Q: What is the target?

A: It is a TIR domain-containing protein from the fabid plants, possibly just one domain of it. Its site combines helices, strands and loops, with a hydrophobic patch and several charged residues.

Q: The binder is a 65-residue minibinder, and these are the starting sequences.

Target: MAGRASSFSSSSFSYGWKYDVFLSFRGTDTRYGFTGNLYKALEAKGIHTFIDDEKLQSGDEITPSLMKAIQDSRIAIVVLSKDYASSSFCLDELVHIIHSIKGNNRLVLPVFYDVDPSHVRHQTGTYEKAIAKHEKRFKANRHHEDNMQQRLQNWKMALKQVANLSGHHFKQEG

Binder: MSERIKLLDKLEKIVPDNQKYVVDELKKRVEEGKDPREIVVYGLTKHPMAFNKEIQEILSEFLEA

Predicted starting complex, target first:
Amino acid sequence: MAGRASSFSSSSFSYGWKYDVFLSFRGTDTRYGFTGNLYKALEAKGIHTFIDDEKLQSGDEITPSLMKAIQDSRIAIVVLSKDYASSSFCLDELVHIIHSIKGNNRLVLPVFYDVDPSHVRHQTGTYEKAIAKHEKRFKANRHHEDNMQQRLQNWKMALKQVANLSGHHFKQEG
Amino acid sequence: MSERIKLLDKLEKIVPDNQKYVVDELKKRVEEGKDPREIVVYGLTKHPMAFNKEIQEILSEFLEA
């Protein structure tokens, strides 16, 4: 097996992409199940994959280094699980994925993990409740983040956009 | 290119009937000239297909073809 360096380095590392895949997911839902197994399977095939195990590094905000990891990824996989929208970090991350990857004609692959895609697209069910909790939390703070309504609008648009990508590929809309 | 289609024919024989449509989609992407890594990533997002050992071996051969 003398081709280890060629099989690993020739897929993404040698040609400028830092990652083949960026994984966006809610850790409490899928890290040690679906997403963890997906990560292992991708890496075993030499598909270099970013997985962020620690969401508290930035105090619940996207860091410049994370934004760069998104920008340097060929493909994003977004694992939309029941508690994905409960994390403002995940929602901010999704907005950046849509702008940086989908906006540059690169592939974004949603995975609806035990979640109806229509609930993501229309922000109903658990997604509606999660967004309402974010709104309530922001109203309870002394300092309102400027453009709170814009941030919420960006989240809703990103959820709609990512859900529409899957509707064309998985529901057999023929 | 025909090697990859032959591997997908092999894959089709071992996936459950309710997942054979995924193999058809993989074949379509091969015919469209999509990057083999992108095709494998798409296939791996299909639980439980992604976690079966025989399927994993075929997908690895697909990448190396």

How do they meet?

A: The binder's third helix lies against target residues including I47, I75, I77 and L109, while its fourth reaches F34 and its fifth K45. All structures and outcomes here are computed predictions, not measurements.

Q: Call the best binder so far the parent sequence. Does swapping its D to S at position 35 and Y to F at position 42 tighten predicted binding?

A: No, predicted binding is much weaker. Serine cannot keep D35's salt bridge with target R74, and phenylalanine drops the hydroxyl from Y42, which rests on target L109. No reliable pose emerges to show which matters.

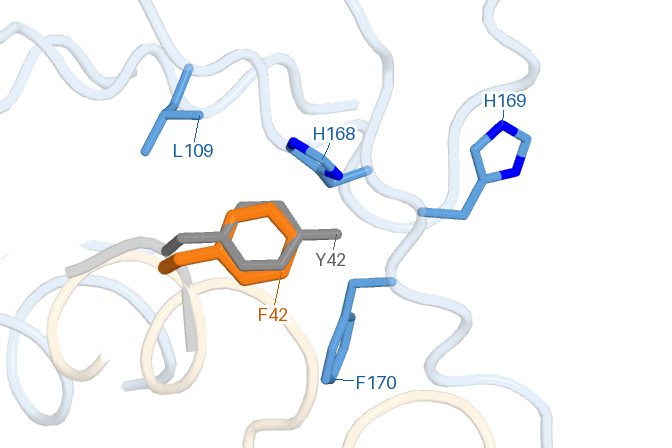
Y to F at position 42 near target L109 and F170, with the old side chain gray, the new orange and target residues blue. In every panel, a dashed line is a polar contact in that particular model; a bond that most other predictions lack is treated as absent in the text.

Q: How do E to K at position 38 and F to S at position 51 compare with the parent sequence?

A: The mutant falls far short in prediction, and its placement is uncertain. E38 lies against target I75 and L107, where lysine might be repelled by nearby R74. Serine removes the ring covering target F34 and N37.

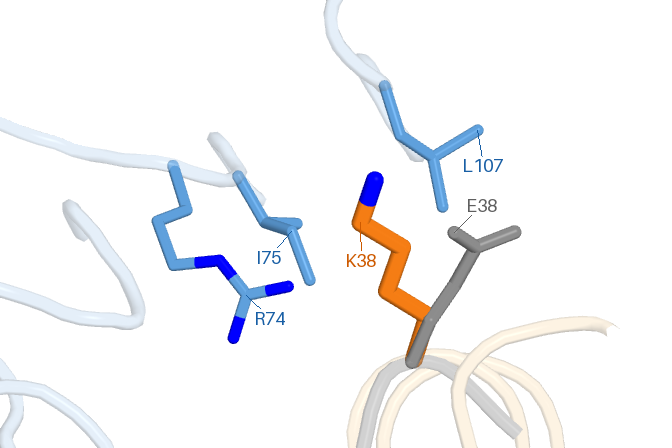
E to K at position 38, overlaid on the parent pose, beside target R74, I75 and L107.

Q: Is weaker binding predicted for F to W at position 51 with Q to M at position 56?

A: Yes, much weaker binding is predicted, with no dependable pose. Tryptophan may be too bulky against target F34, and methionine cannot replace Q56's side-chain hydrogen bond to target K45.

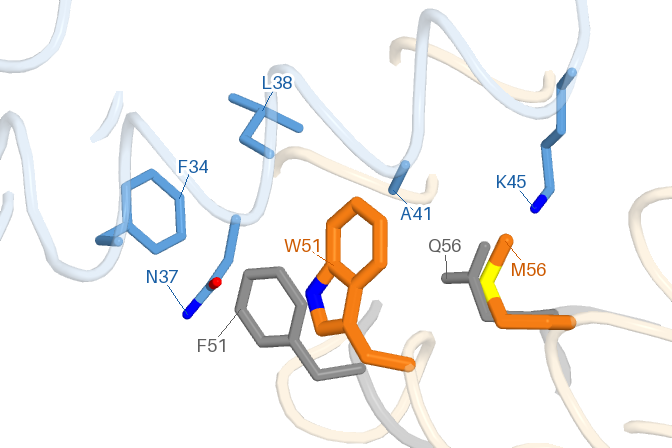
F to W at position 51 and Q to M at position 56, overlaid on the parent pose, near target F34, N37 and K45.

Q: Do V to D at position 41 and K to E at position 46 strengthen modelled binding?

A: No, it is predicted to weaken greatly, leaving the pose unresolved. V41 sits among target V21, I47, I75 and I77, where burying a charge is probably costly. Glutamate also reverses the charge of K46, which leans on target F170.

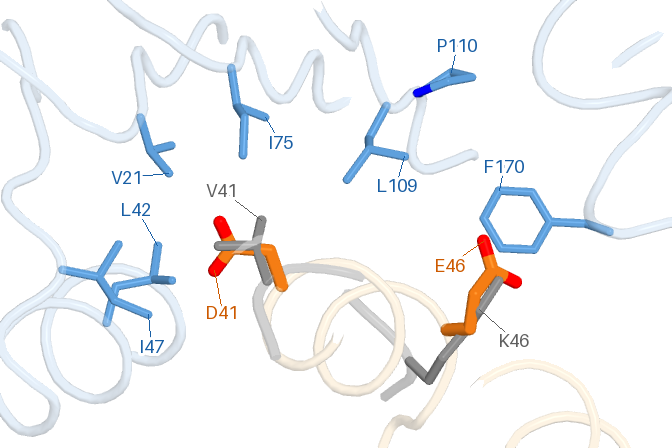
V to D at position 41 and K to E at position 46, overlaid on the parent pose, near target V21, I75 and F170.

Q: How does the mutant with V to L at position 41 and L to T at position 59 fare?

A: Its computed affinity falls far below the parent's, without a trustworthy pose. Leucine is hydrophobic but may overfill V41's pocket. L59 only grazes target K45, though threonine could destabilize its helix.

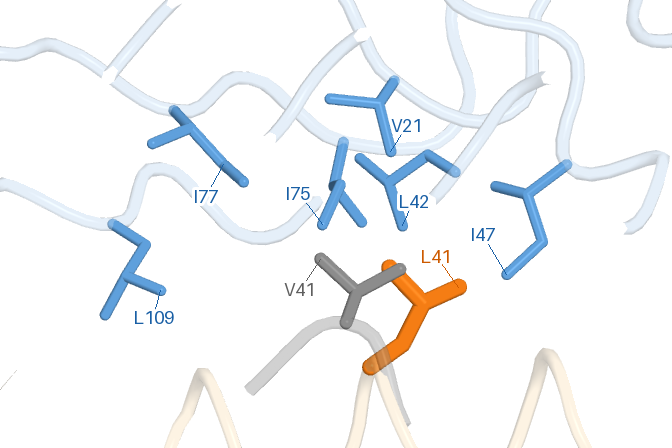
V to L at position 41 among target V21, I47, I75 and I77.

Q: Is the mutant with K to L at position 46 and F to R at position 51 expected to bind less well?

A: Yes, weaker binding is predicted. L46 packs against target H168 instead of F170, while R51 finds no lasting partner. Uncovering target F34 and N37 plausibly outweighs a new backbone hydrogen bond between binder Q56 and target K45.

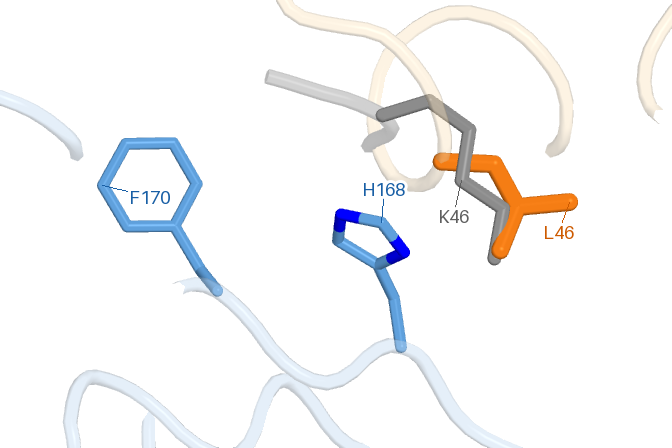
K to L at position 46 beside target H168 and F170.

Q: Is predicted binding tighter with K to I at position 46 and F to N at position 51?

A: No, modelled binding is weaker. I46 also settles on target H168, and N51 loses the phenylalanine's contacts. Binder V41, T45 and P48 gain contacts with target L42, L38 and F34, respectively, apparently without compensating.

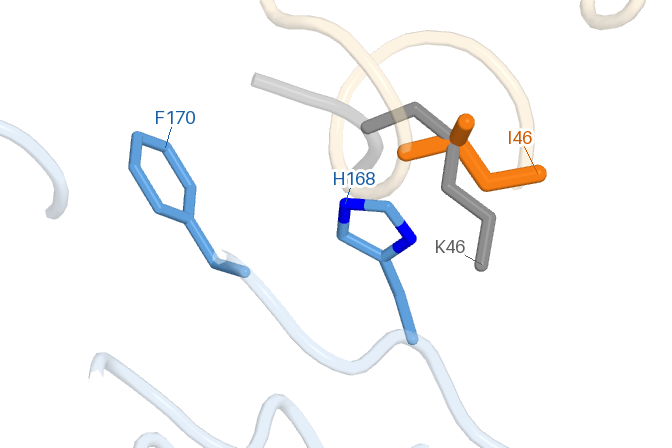
K to I at position 46 beside target H168 and F170.

Q: Where do V to L at position 40 and Y to M at position 42 leave computed affinity?

A: Far below the parent's, by prediction. L40 keeps target I47 and adds K45, but M42 scarcely reaches target L109, and binder T45 loses target V111. Despite gains elsewhere, including hydrogen bonds to target K45, looser packing on the strands may dominate.

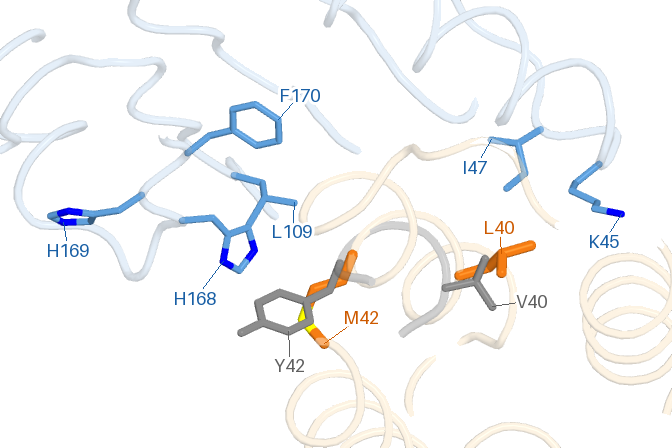
V to L at position 40 and Y to M at position 42 near target K45, I47 and L109.

Q: Would F to Y at position 51 and L to Y at position 63 be expected to weaken binding?

A: Yes, greatly, and no convincing pose is predicted. One swap adds a hydroxyl to the ring against target F34 and N37; the other enlarges the residue against target K45. Either could crowd the interface.

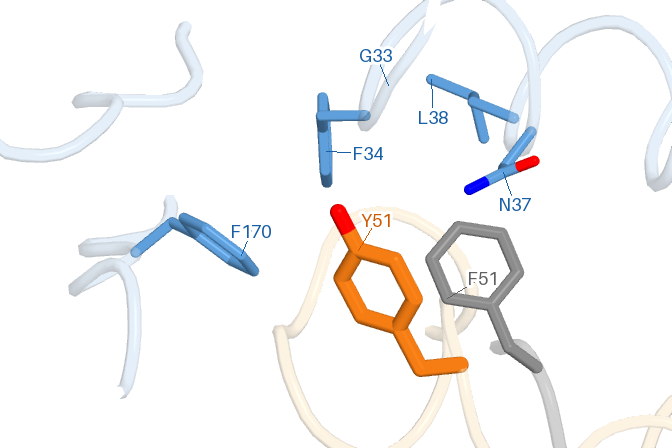
F to Y at position 51 near target F34, N37 and L38.

Q: Is the mutant with Y to N at position 42 and L to V at position 59 predicted to bind more tightly?

A: No, computed binding is far weaker and the pose uncertain. Small, polar asparagine probably cannot cover target L109 as tyrosine does, and valine suits a helix less well than leucine.

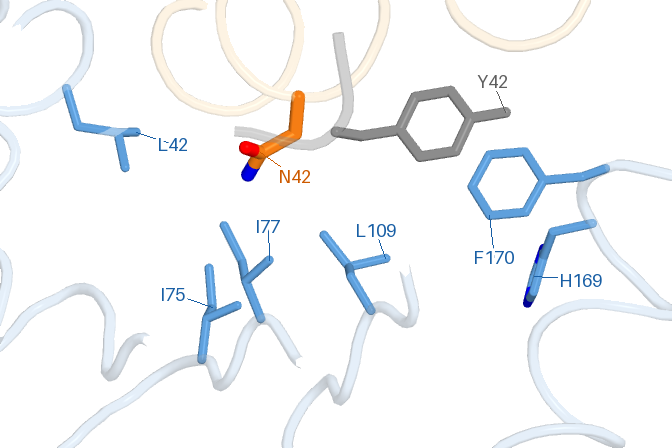
Y to N at position 42, overlaid on the parent pose, near target L109 and F170.

Q: How do D to S at position 35 and L to E at position 63 measure up?

A: They fall well short in prediction. The swaps remove the acid paired with target R74 and the leucine against target K45. Glutamate could in principle pair with that lysine, but no firm pose supports this.

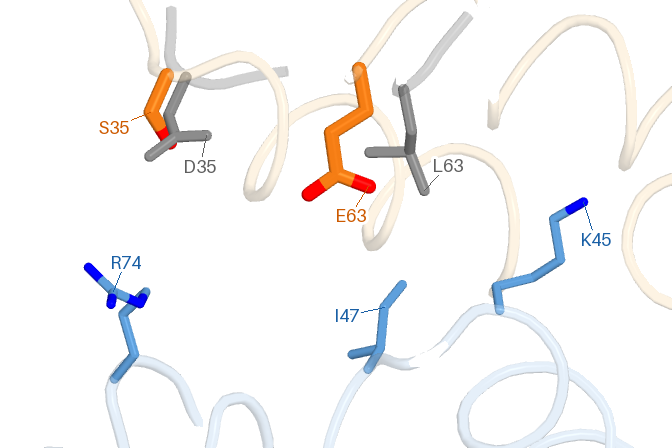
D to S at position 35 and L to E at position 63 near target R74 and K45.

Q: Would one anticipate a loss from L to S at position 44 with L to Y at position 63?

A: Yes, a large loss is predicted, with no settled pose. Serine likely leaves a gap where L44 meets target A41 and L42, though the tyrosine at position 63 may share responsibility.

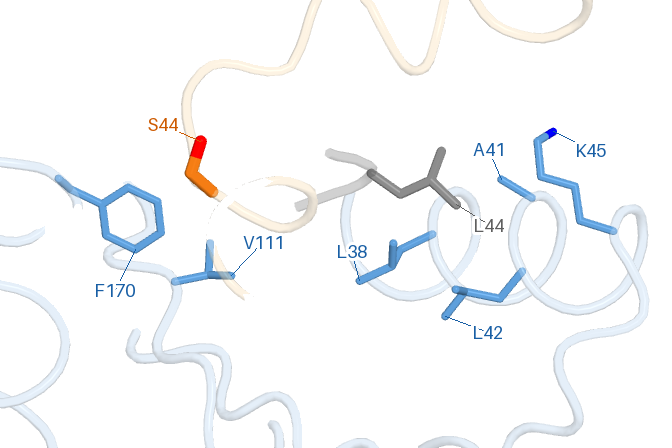
L to S at position 44, overlaid on the parent pose, near target A41 and L42.

Q: Do D to E at position 35 and L to F at position 44 improve modelled binding?

A: No, it is predicted to weaken. F44 adds target L38 and K45 to leucine's contacts, and hydrogen bonds to K45 appear elsewhere. However, E35 loses the salt bridge with target R74, and binder Y42 leaves target L109. Keeping the charge alone seems insufficient.

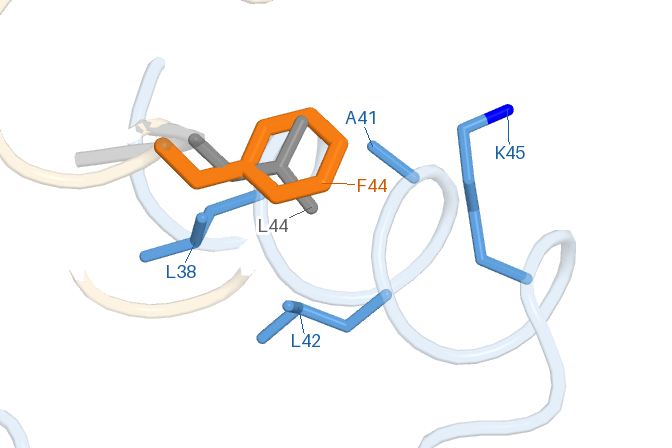
L to F at position 44 against target L38, A41, L42 and K45.

Q: How does R to K at position 29 with S to I at position 60 compare?

A: It trails the parent badly in prediction, with no credible pose. R29 only brushes target H169, and S60 target K45, so these contacts do not explain the result.

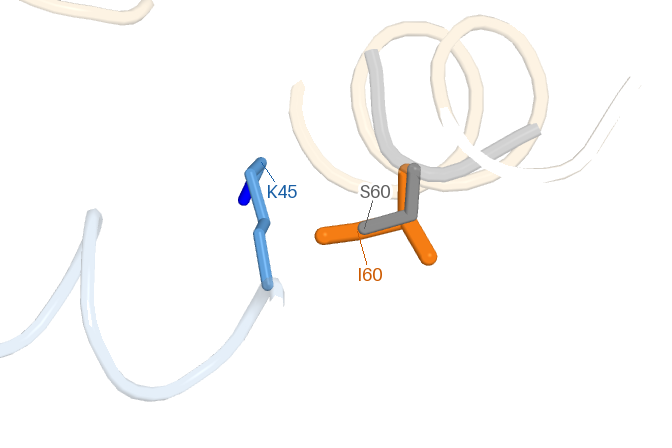
S to I at position 60, overlaid on the parent pose, beside target K45.

Q: Should R to E at position 37 and L to R at position 63 reduce predicted affinity?

A: Yes, a steep drop is expected, with the pose undetermined. R37 forms a salt bridge with target D20, despite lying near target R74. Glutamate would face that acid, and R63 would face target K45, so both may bring repulsion.

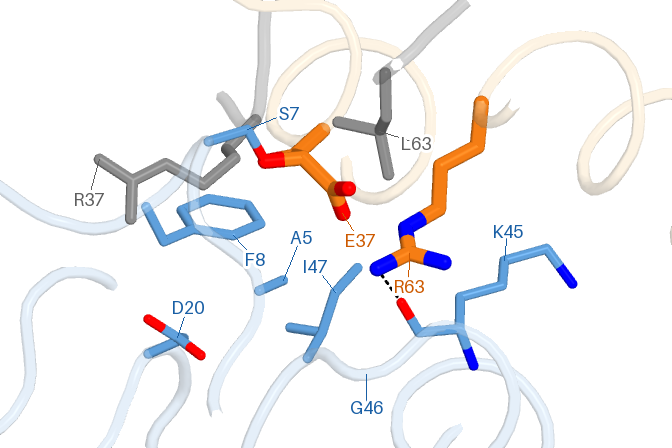
R to E at position 37 and L to R at position 63 near target D20 and K45.

Q: Is computed binding tighter with P to N at position 48 and A to L at position 50?

A: Yes, predicted binding is tighter, and this mutant becomes the parent sequence. Neither old residue holds a steady contact, nor does N48, but L50 packs against target F34, N37 and L38. Binder R37 also gains target I47, while binder L44 and Q56 add contacts with target K45. Leucine plausibly covers unused hydrophobic surface, although replacing proline may contribute.

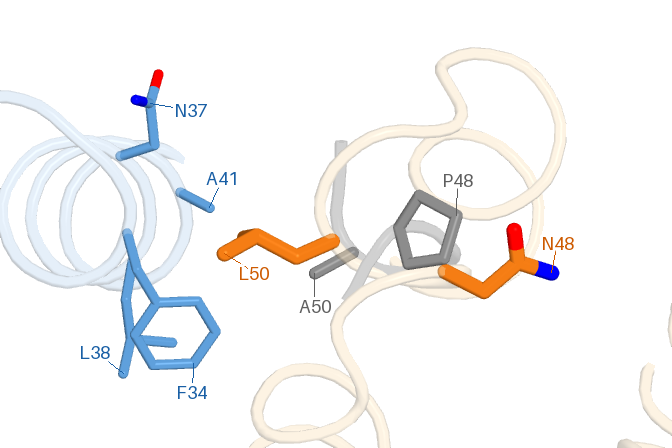
A to L at position 50 and P to N at position 48 near target F34, N37 and L38.

Q: How do V to T at position 41 and K to Y at position 46 compare with this parent?

A: The mutant outperforms it in prediction, and both swaps carry forward. T41 keeps target L42, I75 and I77 but loses V21 and I47. Y46 rests on target H168, as K46 does in this parent. The contacts do not explain the gain; perhaps threonine's valine-like shape is tolerated while the ring packs better.

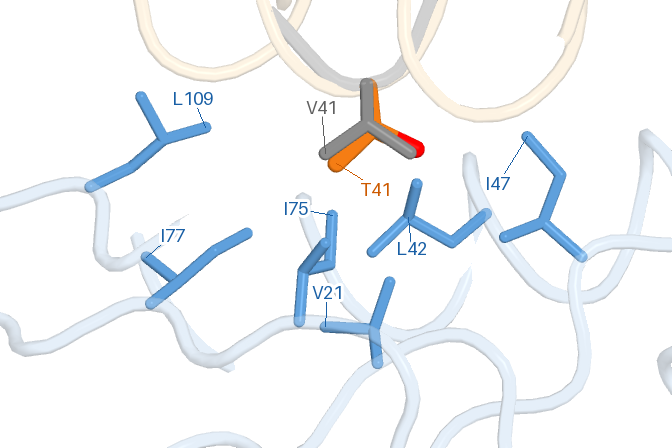
V to T at position 41 among target V21, L42, I75 and I77.

Q: Is weaker binding predicted for T to F at position 41 with Q to E at position 56?

A: Yes, far weaker binding is predicted, without a reliable pose. Phenylalanine probably overfills the space by target L42, I75 and I77, as leucine may. Glutamate also alters Q56, which hydrogen-bonds to target K45, so the cause is not isolated.

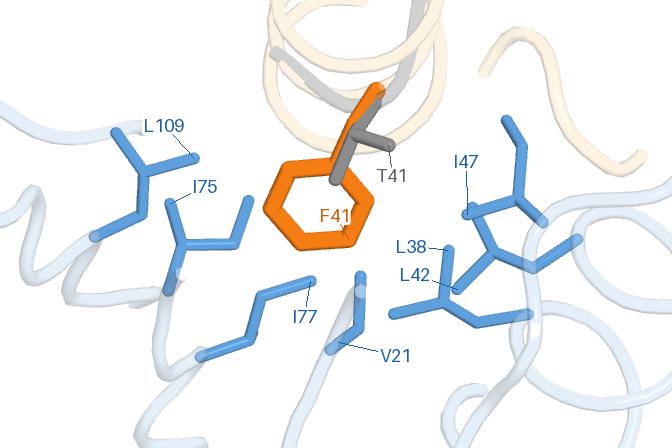
T to F at position 41, overlaid on the parent pose, among target L42, I75 and I77.

Q: Which design is best overall?

A: The one carrying T41, Y46, N48 and L50, which has a confidently modelled interface and is predicted to bind far better than the start.

Its sequence: MSERIKLLDKLEKIVPDNQKYVVDELKKRVEEGKDPREIVTYGLTYHNMLFNKEIQEILSEFLEA

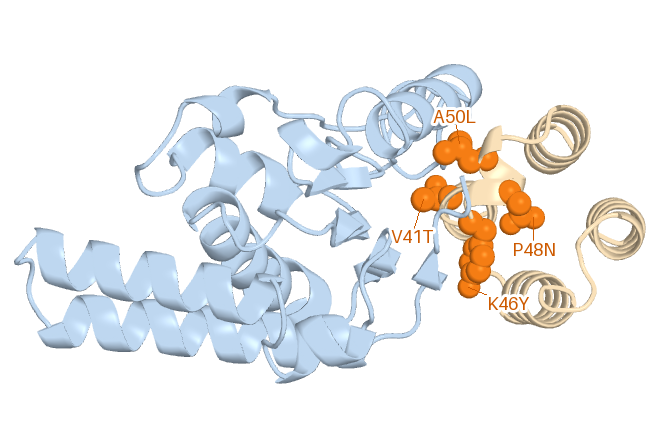
The final complex, with the target pale blue, the binder pale orange and changed side chains as orange spheres.

Q: What does this target want from a binder?

A: The predictions favor a small, branched residue at binder position 41, with V40, Y42, L44 and T45 covering the surrounding hydrophobic patch. They favor leucine at 50 and phenylalanine at 51 against target F34, and tyrosine at 46 on target H168. At the edges, binder D35 and R37 pair with target R74 and D20, while binder Q56, S60 and L63 meet target K45.

They disfavor bulk or charge at 41, replacing Y42 or F51, and breaking the salt bridges. Since every mutant pairs two swaps, each single-position preference remains an inference.